# Recognition of a loop-rich surface by a nanobody

A surface built largely from loops poses a problem of fit. Its exposed backbone groups, hydrophobic side chains and charges lie close together, and a partner must accommodate them all while paying for the water it displaces. The target here, a DUF952 domain-containing protein from Bacteroidota, presents such a surface beside a stretch of helix. The binder is a nanobody of 116 residues.

Target sequence: MMLLHHIVTPEWWAKFEGLSHYESETLAQETFIHFSTPEQVEGTLNRFFVGVPRLILLHINQDLLEAELKFESAGDHGVFPHLYGKLNMSAVTQVEVIQPDTDGIWKR

Starting nanobody: QLQLVESGGGLVQAGGSLRLSCTASGSALIMGWFRQGPGKEREFVAVINLEDGIIYYVDSVKGRFTISRDNAKNTLYLQMNSLKSEDTAVYYCAAKVSADRERFYWGKGTRVTVSS

Predicted starting complex, target first:
Amino acid sequence: MMLLHHIVTPEWWAKFEGLSHYESETLAQETFIHFSTPEQVEGTLNRFFVGVPRLILLHINQDLLEAELKFESAGDHGVFPHLYGKLNMSAVTQVEVIQPDTDGIWKR
Amino acid sequence: QLQLVESGGGLVQAGGSLRLSCTASGSALIMGWFRQGPGKEREFVAVINLEDGIIYYVDSVKGRFTISRDNAKNTLYLQMNSLKSEDTAVYYCAAKVSADRERFYWGKGTRVTVSS
Repeated sequence: MMLLHHIVTPEWWAKFEGLSHYESETLAQETFIHFSTPEQVEGTLNRFFVGVPRLILLHINQDLLEAELKFESAGDHGVFPHLYGKLNMSAVTQVEVIQPDTDGIWKR
Repeated sequence: QLQLVESGGGLVQAGGSLRLSCTASGSALIMGWFRQGPGKEREFVAVINLEDGIIYYVDSVKGRFTISRDNAKNTLYLQMNSLKSEDTAVYYCAAKVSADRERFYWGKGTRVTVSS
């Protein structure tokens, strides 16, 4: 089982609770949902979410994904998993609430 | 497209003070300061979430640096007291317009040099 992650605000996540599929805010414009490997989560949090007090970290079983997963270059930051389509909720194995450290830096 | 203009950098002796300013061309949700010292990666210094007023500082500046804002002018300040040589860096103003996954907007930076 390969574990992947998705980072989302609690407010956006709440719109999809109880539904069979999730869409990120970026899916319509970018055609894919941004995922991270466990090793990529801290870097992504600190690039995009400094100052945000609370987030949802989804735990995702890669083997259960319905849409096409591609690992694609994100410039100098490495190769990231992108899901080209909606995320089936049956692939989400845990919904974790995360907060930054007391100095505002995200640590994982 | 949000624009950020910093000012206030300069040369100062250790133990001295400087005040940095950053004026934004529009509204932001989150504003803050990052810095990049010689041979180092850009690092977080201080940030304020303008919705709830919560402020974070990196541990190395707590008690010495104070972030504040003039909302009417869309201006963020960083008061830097008790400066140390390790505070030498280019200081960048940064901002986000939402809590979503989006890149920070960045100013061009203002140089702070702390001499011993």

All structures and binding outcomes described here are predicted rather than measured. Residues are numbered sequentially along each chain, not by an antibody convention. Each variant is compared with the template, meaning the best design up to that point.

## 1. p.Ile30Gln

The substitution p.Ile30Gln is evaluated for its effect on binding, and the prediction is strongly unfavorable. In the template, Ile30 of the binder's first hypervariable loop (CDR1) rests against the target's loop residues Gly51 and Val52. With glutamine, the complex cannot be modelled reliably. A polar amide is probably a poor partner for this nonpolar patch, and Ile30 stays.

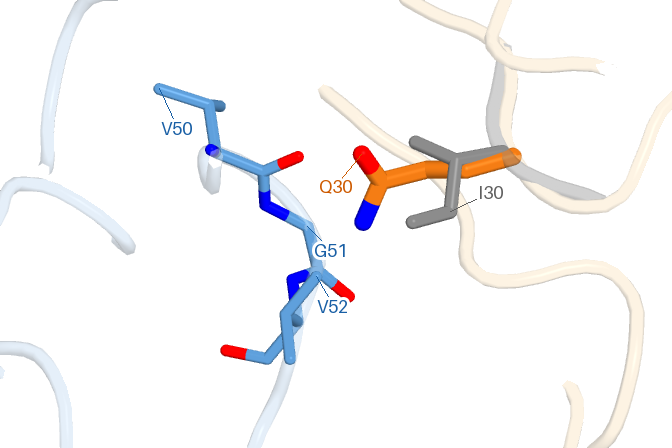
The p.Ile30Gln variant is laid onto the template's pose, with the old side chain gray, the new one orange, and target Val50, Gly51 and Val52 blue. Only one of the repeated predictions is pictured each time, with dashes for its possible hydrogen bonds; the text goes by what most predictions agree on, which may be fewer bonds.

## 2. p.Asp100Ala

Following p.Asp100Ala, the nanobody is expected to bind much less tightly. Binder Asp100, in CDR3, lies against the target's Glu25, bringing like charges together. Alanine removes that repulsion, yet the variant has no dependable placement on the target. The short polar side chain may supply something that a methyl group cannot.

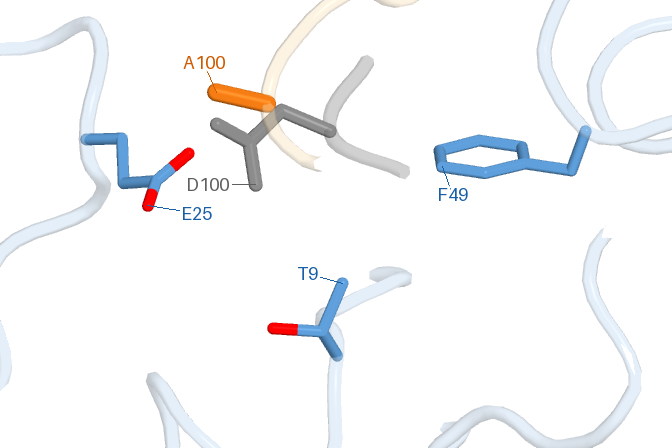
The p.Asp100Ala variant is superimposed on the template's pose beside target Thr9, Glu25 and Phe49.

## 3. p.Ile54Val

With the template as the baseline, p.Ile54Val leaves predicted affinity about the same. Neither isoleucine nor the smaller valine makes a lasting contact with the target from this position in the binder's CDR2 region, which is consistent with a neutral result. The substitution is not carried forward.

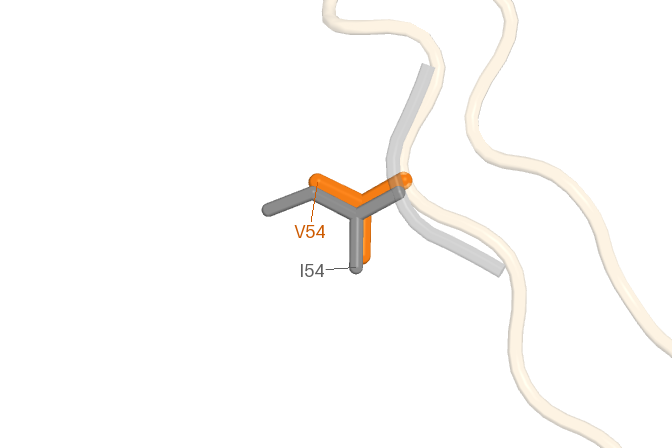
The site of p.Ile54Val is shown, with no target residue near enough to be drawn.

## 4. p.Arg101Tyr

Incorporating p.Arg101Tyr is predicted to reduce affinity sharply. Binder Arg101, in CDR3, hydrogen-bonds to the target's His34 and nestles against that residue, Phe48 and Phe49. Tyrosine might seem suited to such aromatic company, but it yields no trustworthy binding geometry. Arginine's flexible reach and flat, hydrogen-donating tip may be what this cluster favors.

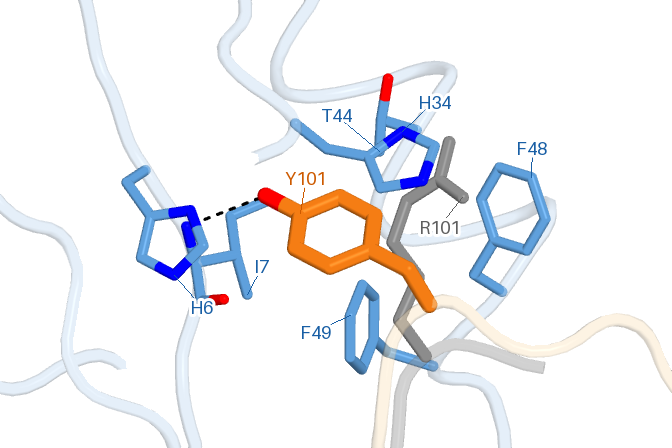
The p.Arg101Tyr substitution appears among target His6, Ile7, His34, Thr44, Phe48 and Phe49.

## 5. p.Phe104Leu

Were the binder to take on p.Phe104Leu, the computed result would be a large loss of binding. Binder Phe104, near the end of CDR3, leans on the target's Val50, whereas the leucine variant cannot be placed with any certainty. Since leucine is also hydrophobic, the size or flat shape of the ring probably matters.

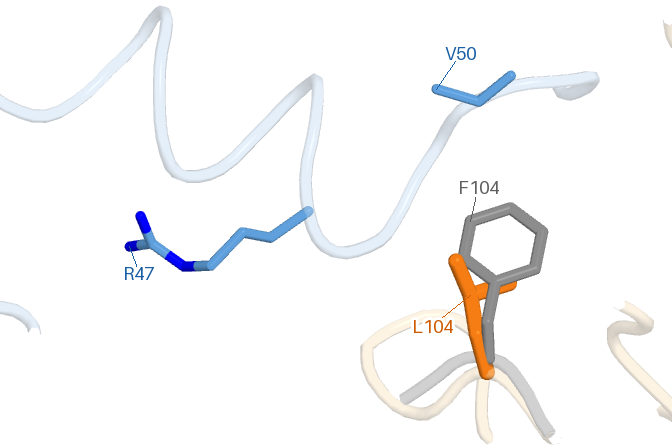
The p.Phe104Leu variant is overlaid on the template's pose near target Arg47 and Val50.

## 6. p.Arg101Trp

For p.Arg101Trp, the predicted effect on binding is strongly unfavorable. No reliable arrangement replaces the one that arginine makes with target His34, Phe48 and Phe49. Tryptophan offers a flat face and a hydrogen-bond donor, but it is bulky and uncharged, and apparently cannot play the same part.

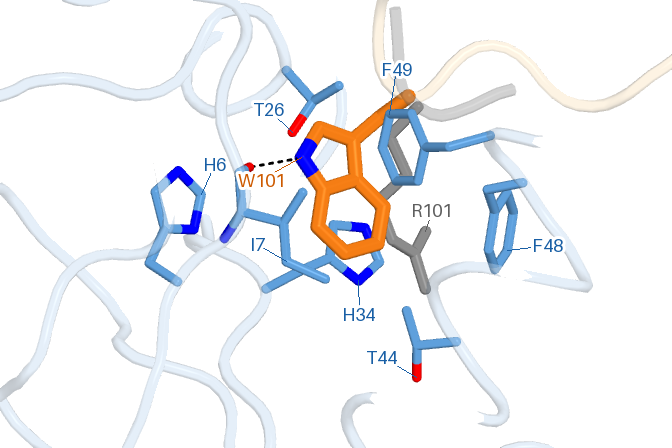
The p.Arg101Trp substitution is drawn with target residues including Thr26, His34, Phe48 and Phe49.

## 7. p.Asn49His

After p.Asn49His, the binder is predicted to hold the target far less tightly. Binder Asn49, in CDR2, hydrogen-bonds to the backbone of target Gly51, while the histidine variant's binding mode is uncertain. A bond to backbone demands a particular distance and angle, which the larger imidazole may be unable to meet.

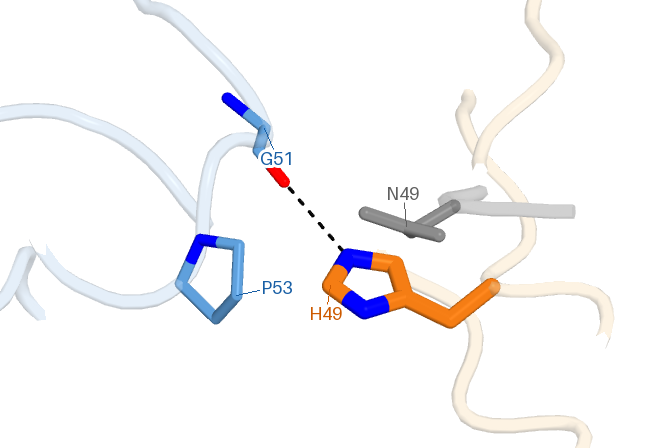
The p.Asn49His substitution is seen beside target Gly51 and Pro53.

## 8. p.Arg101Pro

Relative to the template, p.Arg101Pro greatly lowers modelled affinity, and no convincing complex emerges. Proline has neither a donor for the target's His34 nor arginine's reach across Phe48 and Phe49. It also restricts the backbone and could distort CDR3.

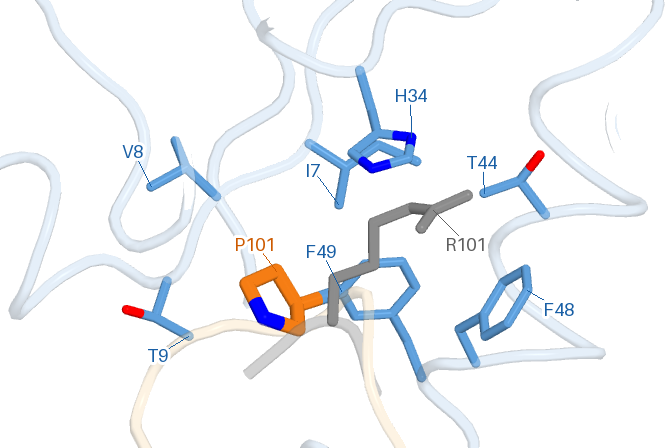
The p.Arg101Pro substitution is shown with target residues including Ile7, His34, Phe48 and Phe49.

## 9. p.Asp100Gln

Introducing p.Asp100Gln is expected to cut affinity severely. Like alanine, glutamine removes the negative charge next to target Glu25, and again the binder's position is left in doubt. Neutralization alone is therefore insufficient. Glutamine is polar but longer than aspartate, so length may also count.

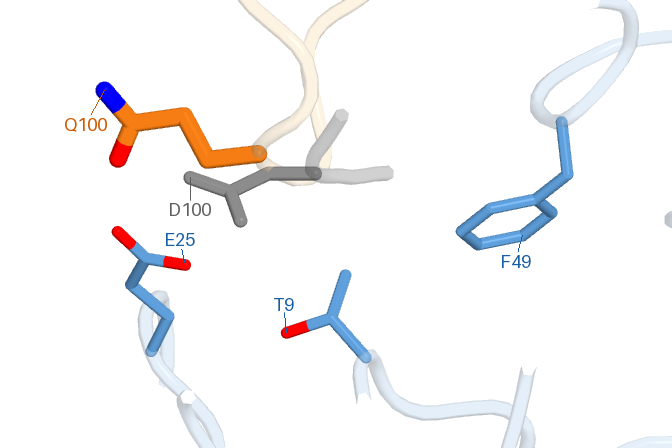
The p.Asp100Gln substitution appears with target Thr9, Glu25 and Phe49.

## 10. p.Ile30Leu

If the binder took on p.Ile30Leu, a large loss of binding would be predicted. The template's contact with target Gly51 and Val52 gives way to an ill-defined interface. Leucine matches isoleucine in size but branches farther from the backbone, which suggests that this position is sensitive to shape as well as hydrophobicity.

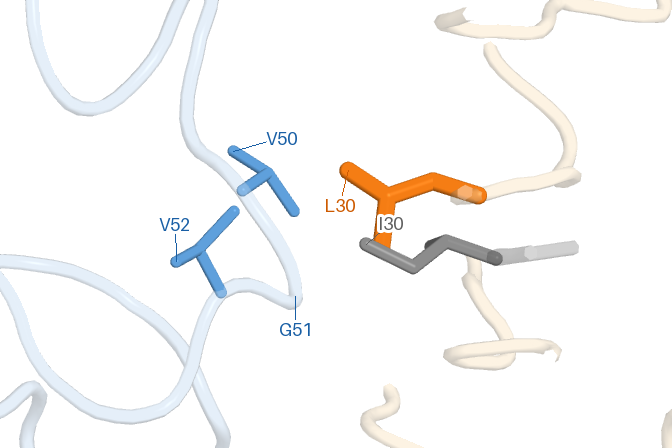
The p.Ile30Leu substitution is drawn beside target Val50, Gly51 and Val52.

## 11. p.Asp100Ser

The substitution p.Asp100Ser is assessed for its effect on binding, and the prediction is favorable. Where aspartate sets a like charge against target Glu25, serine forms a hydrogen bond to it. Elsewhere, binder Phe34 loses contact with target Val50, without cancelling the gain.

Serine probably succeeds where alanine and glutamine fail because it removes the repulsion while remaining both short and polar. This variant becomes the template.

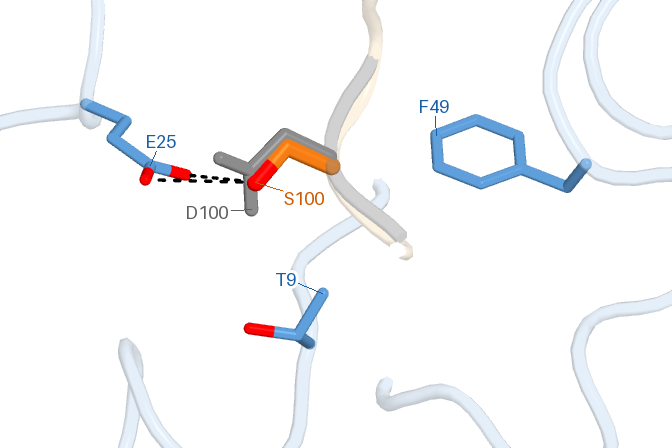
The p.Asp100Ser substitution is shown with target Thr9, Glu25 and Phe49.

## 12. p.Arg101Ser

Following p.Arg101Ser, the new template is expected to bind much more weakly. The variant has no well-defined position on the target. Serine can form hydrogen bonds, but it is probably too short to engage target His34 and cover Phe48 and Phe49 as arginine does.

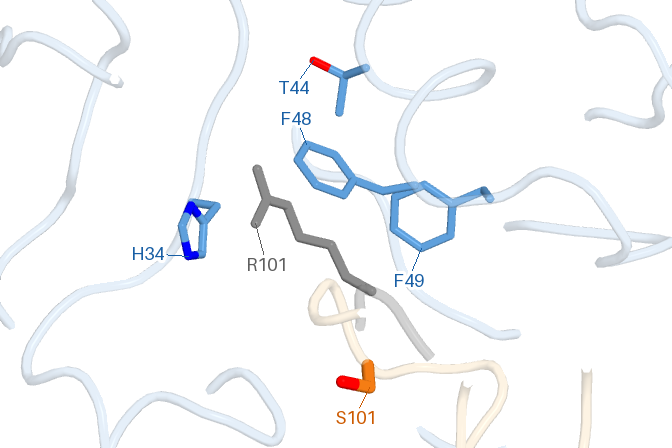
The p.Arg101Ser substitution is seen with target His34, Thr44, Phe48 and Phe49.

## 13. p.Arg101Tyr

With the Ser100 template as the baseline, p.Arg101Tyr lowers predicted affinity by a wide margin. In this background its contacts can be described. Tyrosine lies against target His6, Ile7, His34 and Phe49 and hydrogen-bonds to the backbone of Ile7, but arginine's bond to His34 and contact with Phe48 are gone.

The disturbance spreads: binder Ile30 parts from target Val52, and binder Ser100 loses its bond to target Glu25. The ring seems to gain its new neighbors at the expense of the wider fit, and Arg101 is retained.

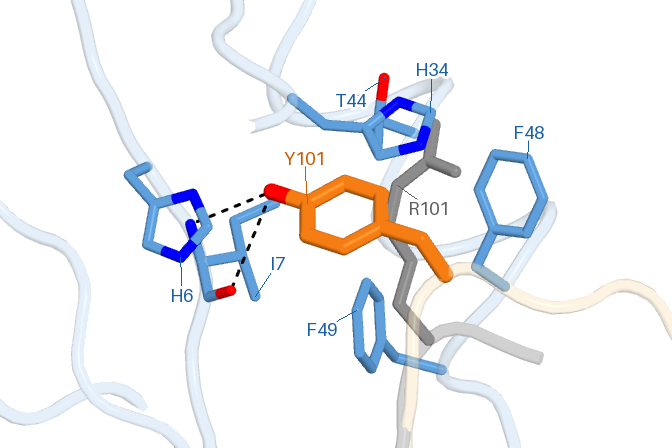
The p.Arg101Tyr substitution is drawn among target His6, Ile7, His34, Thr44, Phe48 and Phe49.

## 14. p.Arg103Glu

Incorporating p.Arg103Glu is predicted to boost affinity. Binder Arg103, in CDR3, rests on Phe48 of the target's helix. Glutamate preserves that contact and adds a salt bridge to the adjacent Arg47. The likely benefit is a complementary charge on a side chain still long enough to lie against the ring. The template now carries both Ser100 and Glu103.

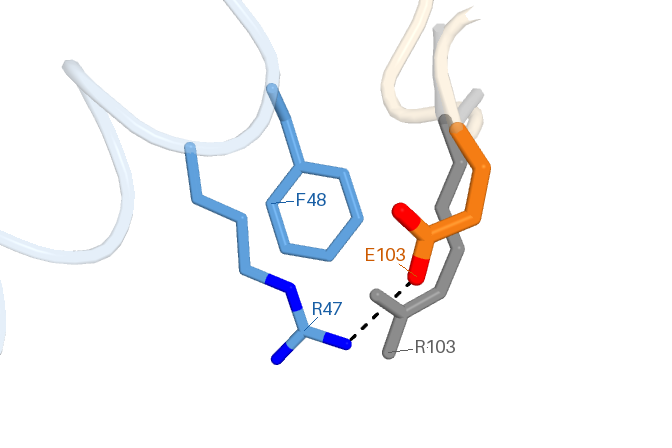
The p.Arg103Glu substitution appears beside target Arg47 and Phe48.

## 15. p.Ile30Val

Were the template to acquire p.Ile30Val, the modelled result would be a large loss of binding. Valine still touches target Gly51 but no longer reaches Val52, and binder Val47 loses its own contact with Gly51. Valine branches like isoleucine but is a carbon shorter. Taken with glutamine and leucine, it suggests that nonpolar character, branching and length all matter here.

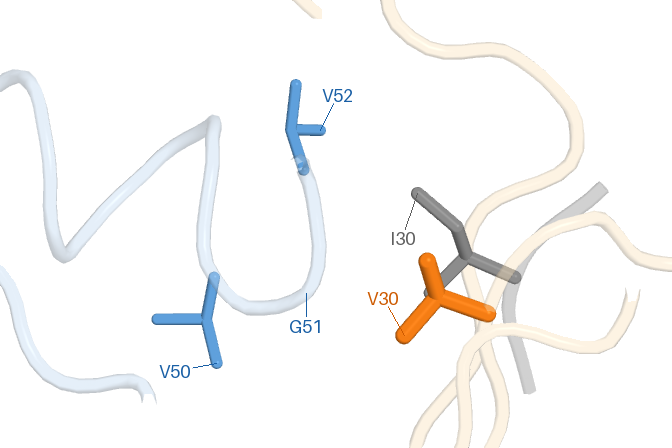
The p.Ile30Val substitution is shown with target Val50, Gly51 and Val52.

## 16. p.Ser100Tyr

For p.Ser100Tyr, the computed effect on binding is strongly unfavorable. Tyrosine touches target Glu25 without making serine's hydrogen bond, and neighboring binder Ala99 separates from target Val52. A hydroxyl at the far end of a ring is apparently misplaced, in keeping with a preference for a short polar residue.

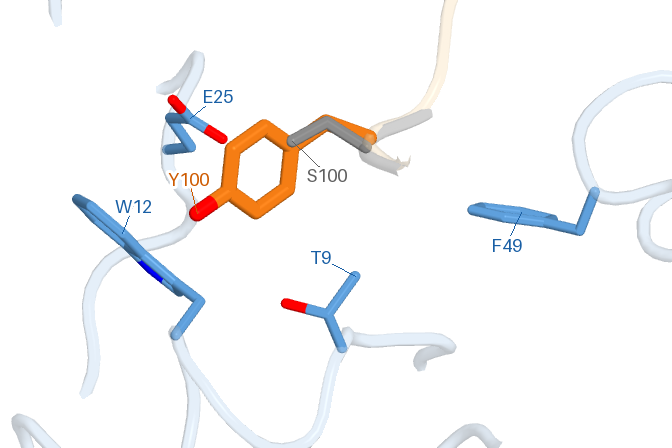
The p.Ser100Tyr substitution is seen with target Thr9, Trp12, Glu25 and Phe49.

## 17. p.Glu102Ala

After p.Glu102Ala, the nanobody is predicted to bind far less tightly. Binder Glu102, in CDR3, only grazes target Phe48, yet the alanine variant cannot be positioned reliably. So slight a contact does not explain so large a loss.

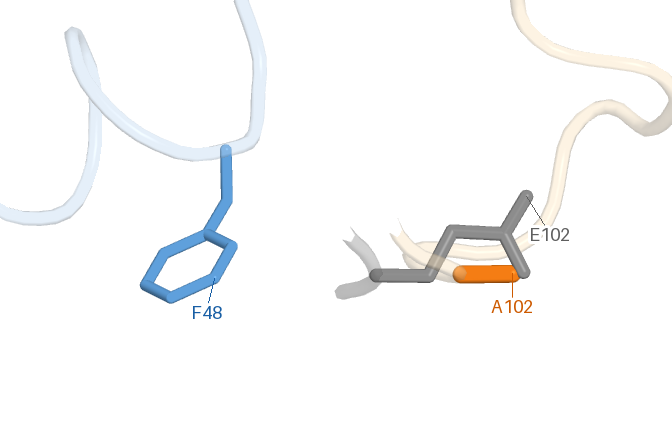
The p.Glu102Ala variant is laid onto the template's pose next to target Phe48.

## 18. p.Glu102Leu

Compared with the template, p.Glu102Leu steeply lowers expected affinity. A larger hydrophobic group could in principle extend the glancing contact with target Phe48, but the complex again becomes uncertain. Glutamate may help to shape CDR3 or keep it solvated, although the contacts establish neither role. Glu102 stays.

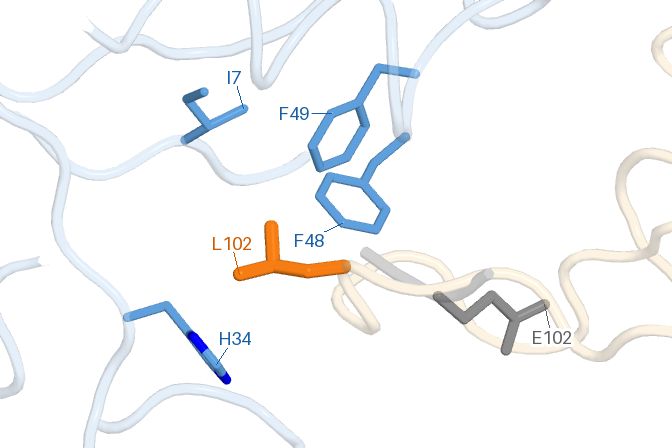
The p.Glu102Leu substitution is drawn with target Ile7, His34, Phe48 and Phe49.

## The resulting design and the preferences of the site

The best design overall is p.Asp100Ser/p.Arg103Glu. It is predicted to bind far better than the starting nanobody, and its interface is modelled with confidence.

Final nanobody: QLQLVESGGGLVQAGGSLRLSCTASGSALIMGWFRQGPGKEREFVAVINLEDGIIYYVDSVKGRFTISRDNAKNTLYLQMNSLKSEDTAVYYCAAKVSASREEFYWGKGTRVTVSS

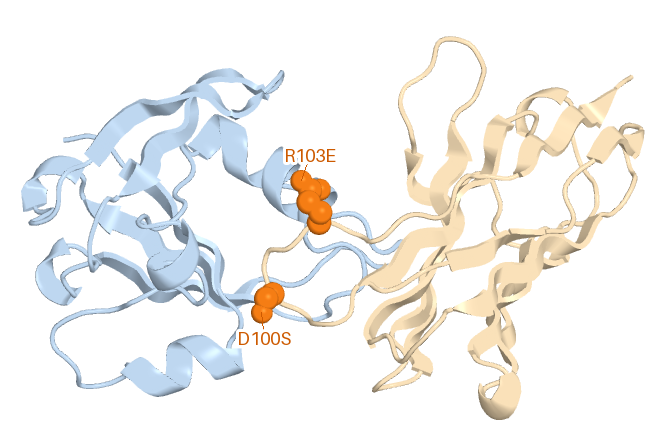
The whole final complex is shown with the target pale blue, the binder pale orange, and the side chains changed by p.Asp100Ser/p.Arg103Glu as orange spheres.

The predictions favor a closely shaped partner for the target's loop from Val50 to Val52. On the binder, this means isoleucine at position 30, phenylalanine at 104, and asparagine at 49 to bond with the Gly51 backbone. Against the target's His34, Phe48 and Phe49, they favor arginine at binder position 101 over every replacement tried. For the target's charged residues they favor complementary groups: a small hydrogen-bond donor at binder position 100 for Glu25, and a carboxylate at 103 for Arg47.

Other modelled contacts remain untested by substitution. Binder Phe44 meets target Val50 and Ile105, while binder Val47 and Ala99 touch target Gly51 and Val52, respectively. Binder Lys96 bonds to the backbone of target Phe48, and binder Tyr56 lies along target Thr102 to Gly104. Binder Asp59 remains near the like charge of target Asp103.

The predictions argue against reshaping the side chains at binder positions 30, 49 and 104, even conservatively, and against a long or nonpolar residue at 100. They also favor keeping the binder's Arg101 and Glu102, the latter despite its marginal contact. On this surface, the predicted gains come from matching the target's charged side chains while largely preserving the existing packing.